Interviewer: What surface does this binder cover on its target?

Designer: A mostly helical patch on a DRTGG domain-containing protein from Clostridia, with a hydrophobic centre and a rim of polar and acidic side chains. The binder, a 91-residue minibinder, lays two helices across it.

Interviewer: Here is the target sequence: MKVSQIAQILRAEVRCGEENLDLDISYAVASDMMSDVLVCNDADRLLITGLCTVHTVLTAQILDLRAVVFVRSKRPTPEMIEVAQQNGIAILCTDMSMYNACGELYKHGMKGRARPDGTD

And here is the starting binder: SFLDEMERELREEIAQFQGLDELVDVKMAQNEARYERDMAAAKGRGSLAAQARAERYYEEMMRHYRRVKRNIAGLIVEYRRRLRAVERLNQ

How do they fit together?

Designer: Every structure and binding effect here is computed, with none measured in a laboratory. Binder F17, L20 and V24 on helix 1, and V68, I72 and L75 on helix 2, cover the target's V54, L58 and I62. Polar groups on helix 2 meet target Q61, E79 and N87. Each mutant is compared with the parent, meaning the best design so far.

Interviewer: True or false: with E7A+E13M+E78L, the binder is predicted to bind less well than the parent.

Designer: True, predicted binding is weaker. Binder E7 and E13 on helix 1 and E78 on helix 2 have no consistent contact with the target, and the mutant cannot be placed reliably, so contacts don't explain the loss. Removing three glutamates may affect overall charge or helix stability.

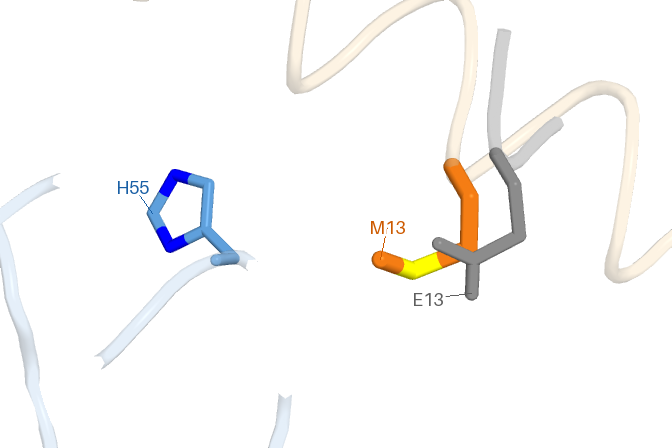
E13M is shown near target H55, with the old side chain gray, the new one orange and the target's residues blue. In every panel, a dashed line is a polar contact in that particular model; only those that persist from model to model count as bonds in the text.

Interviewer: Does K27L hurt binding?

Designer: Yes, it hurts predicted binding. Binder K27, on helix 1, rests against target I62, whereas the leucine mutant has no dependable docking position. Leucine might seem a natural partner for isoleucine, but lysine's longer chain and charged tip may better suit the edge of the patch.

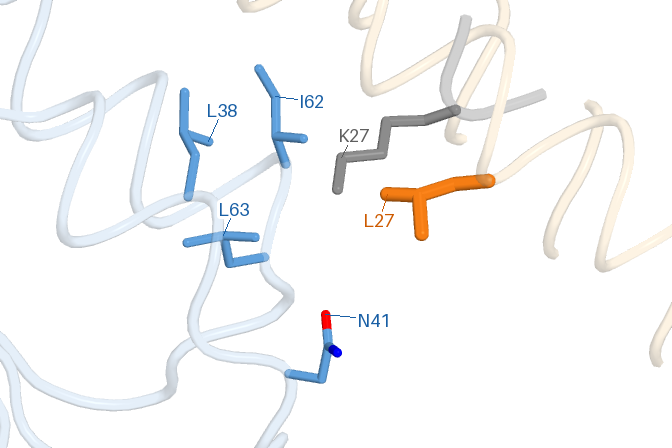
K27L is shown with target L38, N41, I62 and L63.

Interviewer: Does R67S reduce affinity for the target?

Designer: Yes, computed affinity falls. Binder R67, on helix 2, only grazes target Q61 and N87, yet with serine the arrangement of the complex becomes uncertain. Serine may be too short to reach that polar rim, and it is also less favorable in a helix.

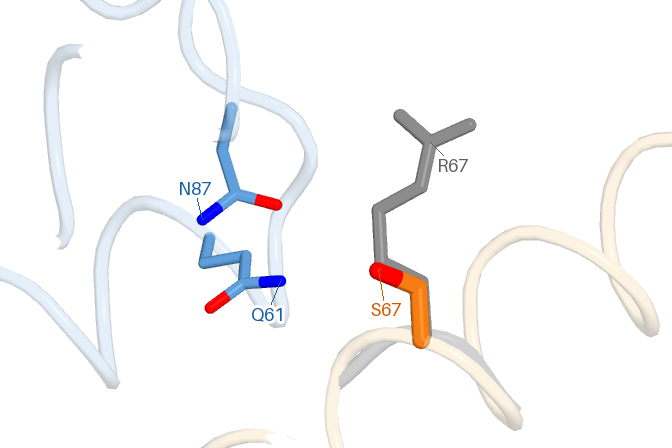
R67S is shown beside target Q61 and N87.

Interviewer: True or false: Y65N weakens binding.

Designer: True, the mutant is expected to bind less well. Binder Y65, on helix 2, makes only glancing contact with target I62, and no clear binding mode emerges with asparagine. So light a contact explains little, though the ring may help brace the binder's own helices.

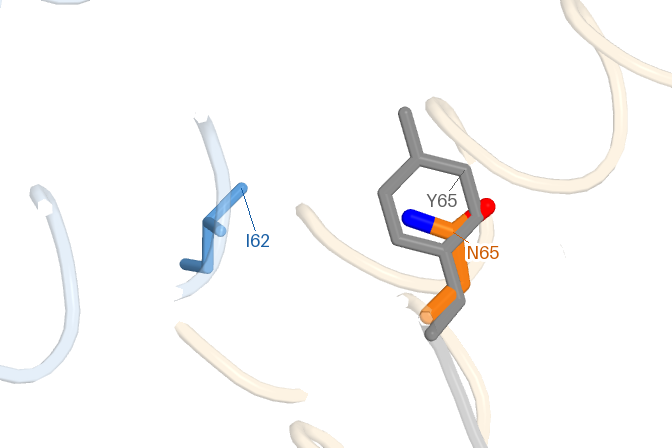
Y65N is shown near target I62, with the mutant laid onto the parent's pose.

Interviewer: Does Q16A+F17M+V68I hurt binding?

Designer: Yes, modelled binding suffers. In the parent, binder Q16 lies against target H55, F17 covers target V54 and L58, and V68 meets target Q61 and I62. The mutant's placement is unresolved. Reshaping the central hydrophobic side chains may spoil their fit, but no single substitution can be blamed.

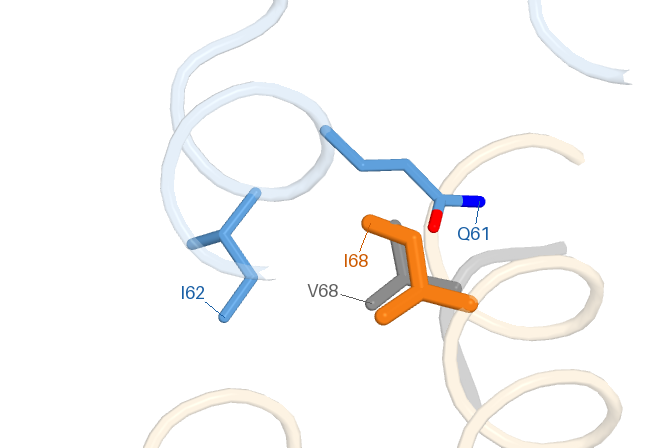
V68I is shown with target Q61 and I62.

Interviewer: Does F17Q+H64D+R67M reduce affinity?

Designer: Yes, it reduces predicted affinity. The binder loses the F17 ring over target V54 and L58, along with R67 at the rim. It also loses H64 on helix 2, which hydrogen bonds to the backbone of target Q61 and sits against target D64. An aspartate there could repel the target's aspartate, though the new contacts are too uncertain to say.

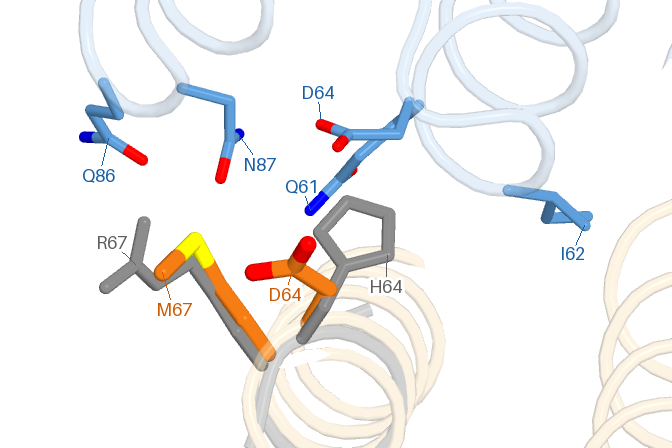
H64D and R67M are overlaid on the parent's pose, near target Q61, I62, D64, Q86 and N87.

Interviewer: True or false: with R82Q, the binder no longer binds as well as the parent.

Designer: True, according to the prediction. Binder R82, toward the end of helix 2, forms a salt bridge with target E79, and the glutamine mutant has no well-defined position on the target. A neutral amide cannot replace that pairing, which suggests a positive charge near target E79 is useful.

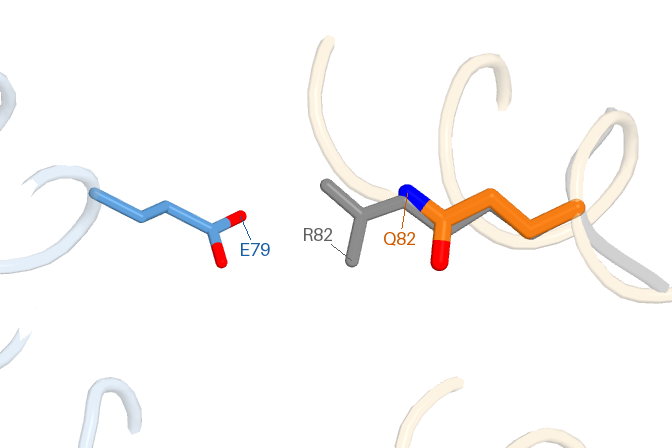
R82Q is shown beside target E79.

Interviewer: Does L75A hurt binding?

Designer: Yes, computed binding is worse. Binder L75 presses against target L58 in the hydrophobic centre, while the alanine mutant cannot be docked with any certainty. A lone methyl group probably leaves part of that surface uncovered.

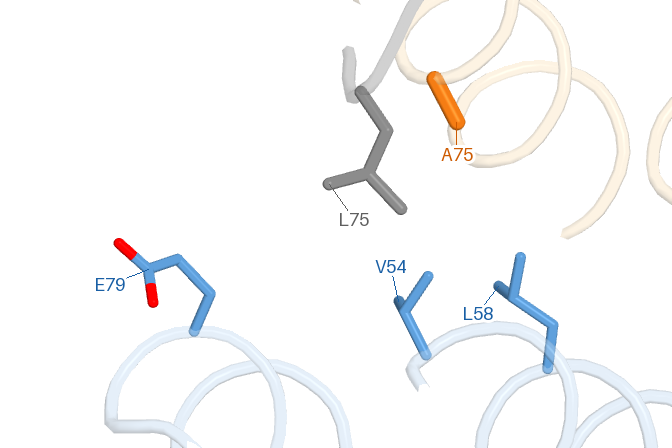
L75A is shown with target V54, L58 and E79.

Interviewer: Does I72G lower affinity?

Designer: Yes, expected affinity drops, and the starting design remains the parent. Binder I72 also leans on target L58, and with glycine no trustworthy complex emerges. Glycine removes the side chain and makes a helix more flexible, and either effect could account for the loss.

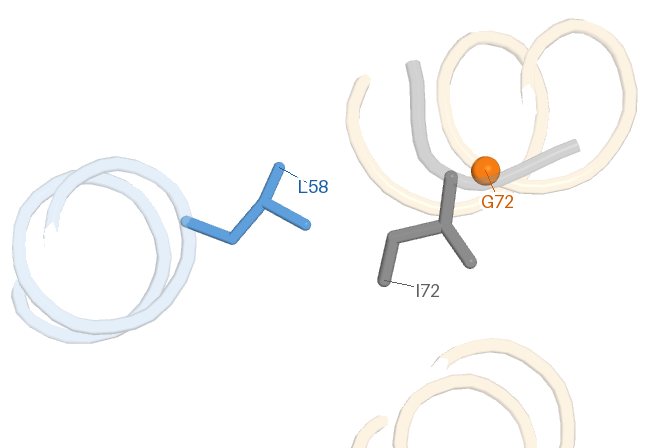
I72G is shown near target L58, with the mutant superimposed on the parent's pose.

Interviewer: True or false: Q16E+H64N+Y79R binds less well than the parent.

Designer: False; it is predicted to bind far better and becomes the parent. Binder Y79 on helix 2 touches and hydrogen bonds to target E79, and its replacement, R79, forms a salt bridge there. Binder N64 keeps the hydrogen bond to the backbone of target Q61 but gives up histidine's packing against target Q61 and D64. Binder E16 only brushes target H55.

Elsewhere, binder R82 loses its salt bridge, binder N71 loses its hydrogen bond to target N87, and binder E78 comes close to the like charge of target E79. The new salt bridge may outweigh those costs, but this mutant alone cannot divide the credit.

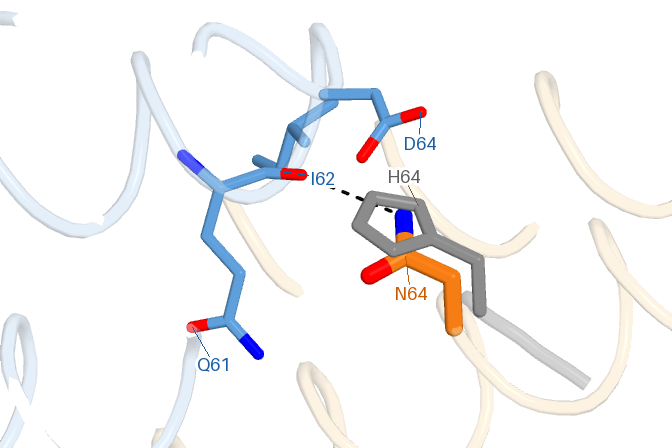
H64N is shown with target Q61, I62 and D64.

Interviewer: Does L20F hurt the new parent's binding?

Designer: Yes, it hurts predicted binding badly. Binder L20 nestles against target H55 and L58. Phenylalanine keeps both and reaches target I62, while binder E16 gains a hydrogen bond to target H55. Those added contacts don't explain the loss, though the ring may be too bulky for the helices to seat well.

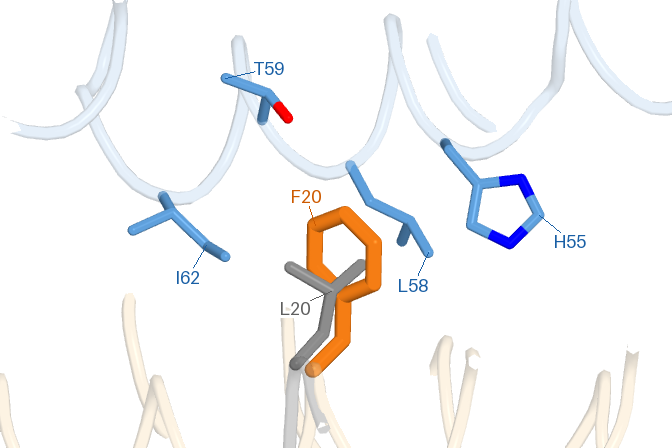
L20F is shown among target H55, L58, T59 and I62.

Interviewer: Does L23I+E60A+V68L reduce affinity?

Designer: Yes, modelled affinity falls sharply. On helix 1, binder L23 contacts target L38, whereas I23 contacts target I62. Binder position 60 has no lasting target contact either way. Binder L68 still meets target Q61 and I62, but binder N64 and N71 both lose their hydrogen bonds to Q61. Altered packing may push those polar groups out of alignment.

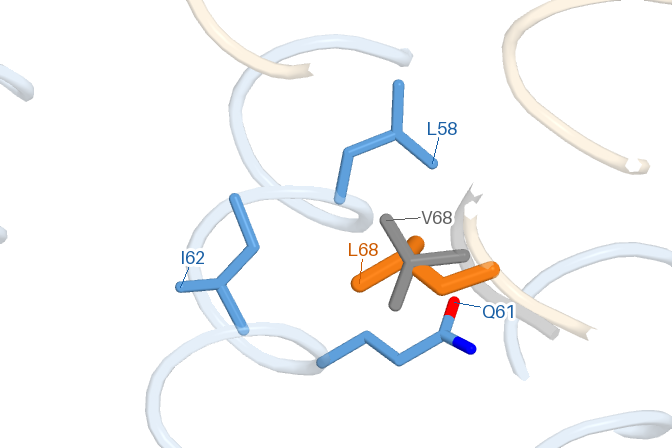
V68L is shown with target L58, Q61 and I62.

Interviewer: True or false: L20H leaves the binder weaker than the parent.

Designer: True, and by a wide margin in the prediction. Leucine's fit against target H55 and L58 gives way to an uncertain complex. Histidine is more polar than phenylalanine, but both are rigid rings, so together the results suggest that this position prefers leucine's shape.

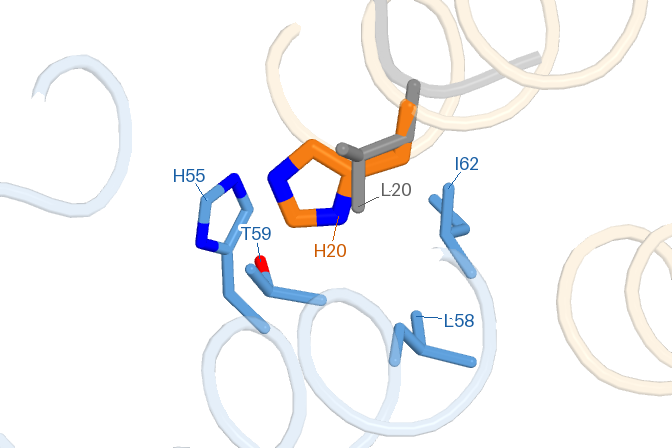
L20H is laid onto the parent's pose, beside target H55, L58, T59 and I62.

Interviewer: Does F17L+D38N+N64H hurt binding?

Designer: Yes, computed binding is much worse. Where binder F17 covers target V54 and L58, leucine merely skims L58. Binder position 38, on helix 1, has no stable target contact before or after. The restored H64 keeps the backbone hydrogen bond to target Q61 and adds packing against it. Lost hydrophobic coverage is a plausible cause, but histidine's return may also contribute.

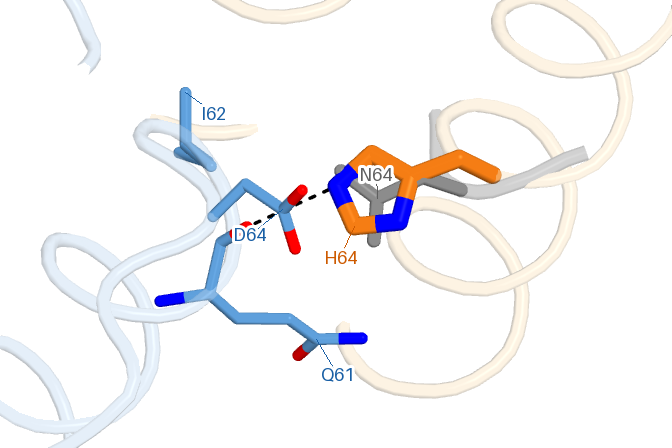
N64H is shown near target Q61, I62 and D64.

Interviewer: Does Y65T reduce affinity?

Designer: Yes, it greatly reduces predicted affinity. Binder Y65 still hardly reaches target I62, yet threonine leaves the docking in doubt, as asparagine does. With both smaller replacements faring poorly, I infer that the ring supports the binder's own structure.

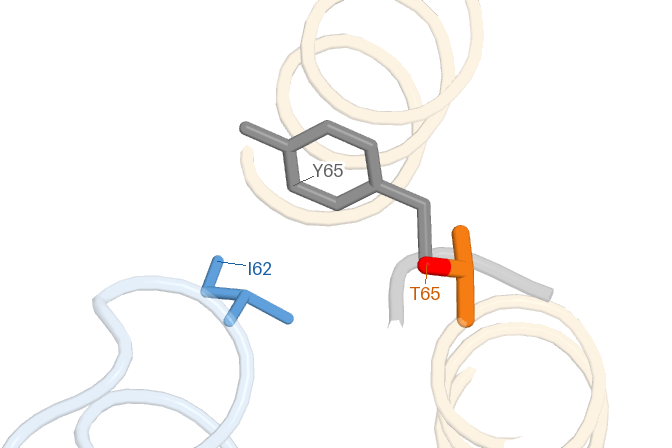
Y65T is shown beside target I62.

Interviewer: True or false: with N64S, binding falls short of the parent's.

Designer: True, it is expected to fall far short. Binder N64 hydrogen bonds to the backbone of target Q61, while serine makes only faint contact with that residue. Asparagine and histidine can both span the gap, so serine's hydroxyl probably lacks the reach.

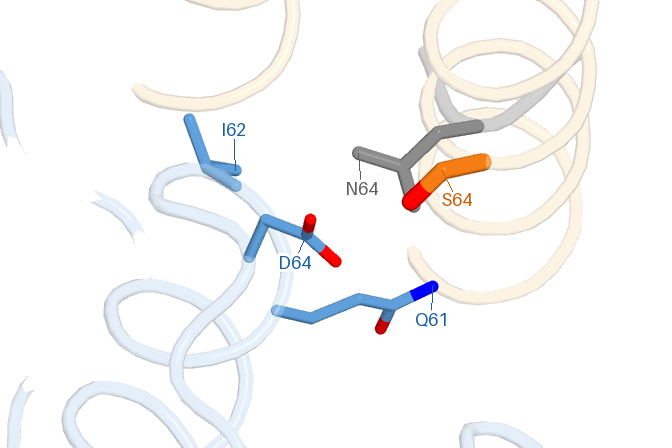
N64S is shown with target Q61, I62 and D64.

Interviewer: Does R67Q hurt binding?

Designer: No, it helps predicted binding, and this mutant becomes the parent. Binder R67 by now hydrogen bonds to target N87, and glutamine bonds to target Q86 instead. An amide can both donate and accept hydrogen bonds, which may suit this amide-rich rim. Glutamine also has the length that serine lacks and the polarity that methionine lacks, although those substitutions belong to an earlier parent.

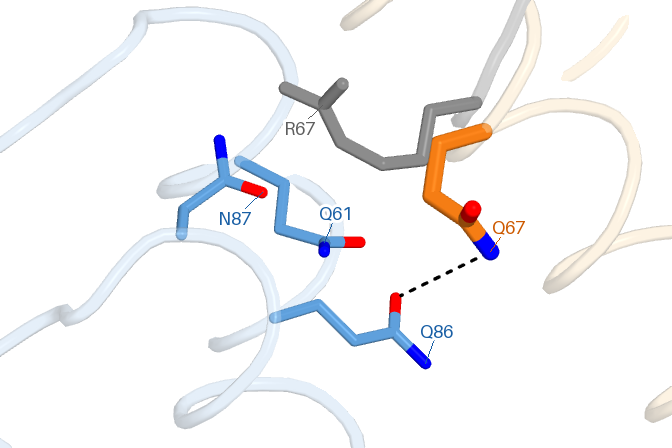
R67Q is shown with target Q61, Q86 and N87.

Interviewer: Does R79Y reduce affinity?

Designer: Yes, computed affinity drops steeply. Restoring tyrosine removes binder R79's salt bridge with target E79, and the binder no longer has a convincing placement. This substitution isolates position 79, so it supports arginine as an important part of the earlier gain, without showing what Q16E or H64N contributes.

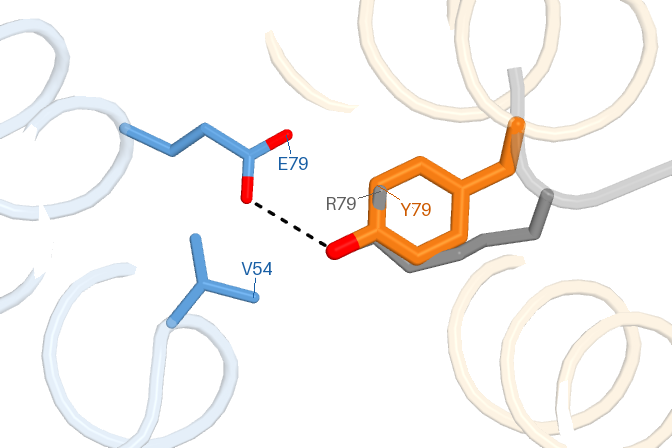
R79Y is shown near target V54 and E79.

Interviewer: Which design comes out best overall?

Designer: The one carrying Q16E+H64N+R67Q+Y79R. It is predicted to bind far better than the start, and its interface is modelled with confidence. Its sequence is: SFLDEMERELREEIAEFQGLDELVDVKMAQNEARYERDMAAAKGRGSLAAQARAERYYEEMMRNYRQVKRNIAGLIVERRRRLRAVERLNQ

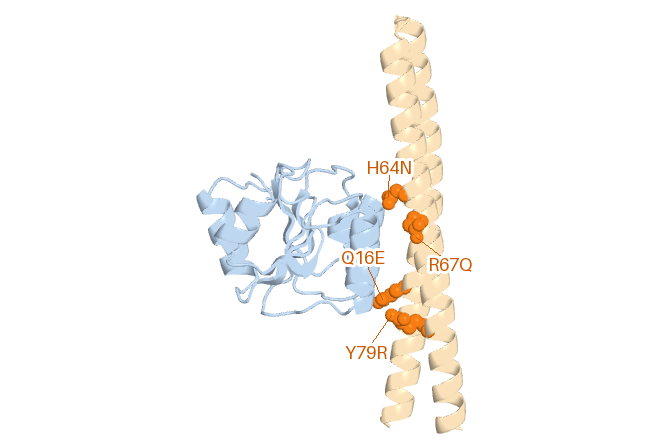
The whole final complex is shown with the target pale blue, the binder pale orange and the side chains that differ from the start as orange spheres.

Interviewer: What does this target want from a binder?

Designer: The predictions favor a closely fitted hydrophobic centre. Binder F17, L20, V24, V68, I72 and L75 cover target V54, L58 and I62, with binder L23 against target L38. At the edge, binder K27 lies along target I62 and hydrogen bonds to target N41.

Around the rim, they favor amides with enough reach. In the final complex, binder N64 bonds to the backbone of target Q61 and to target N87, binder Q67 to target Q86, and binder N71 to target Q61 and Q86. They also favor a positive charge facing target E79, best supplied here by binder R79.

They disfavor rings at binder position 20, trimming I72 or L75, serine at 64 or 67, and leucine at 27. Keeping F17 and V68 looks prudent, although that evidence comes only from combined substitutions. Finally, the predictions favor keeping the large ring of binder Y65, even though it scarcely meets the target.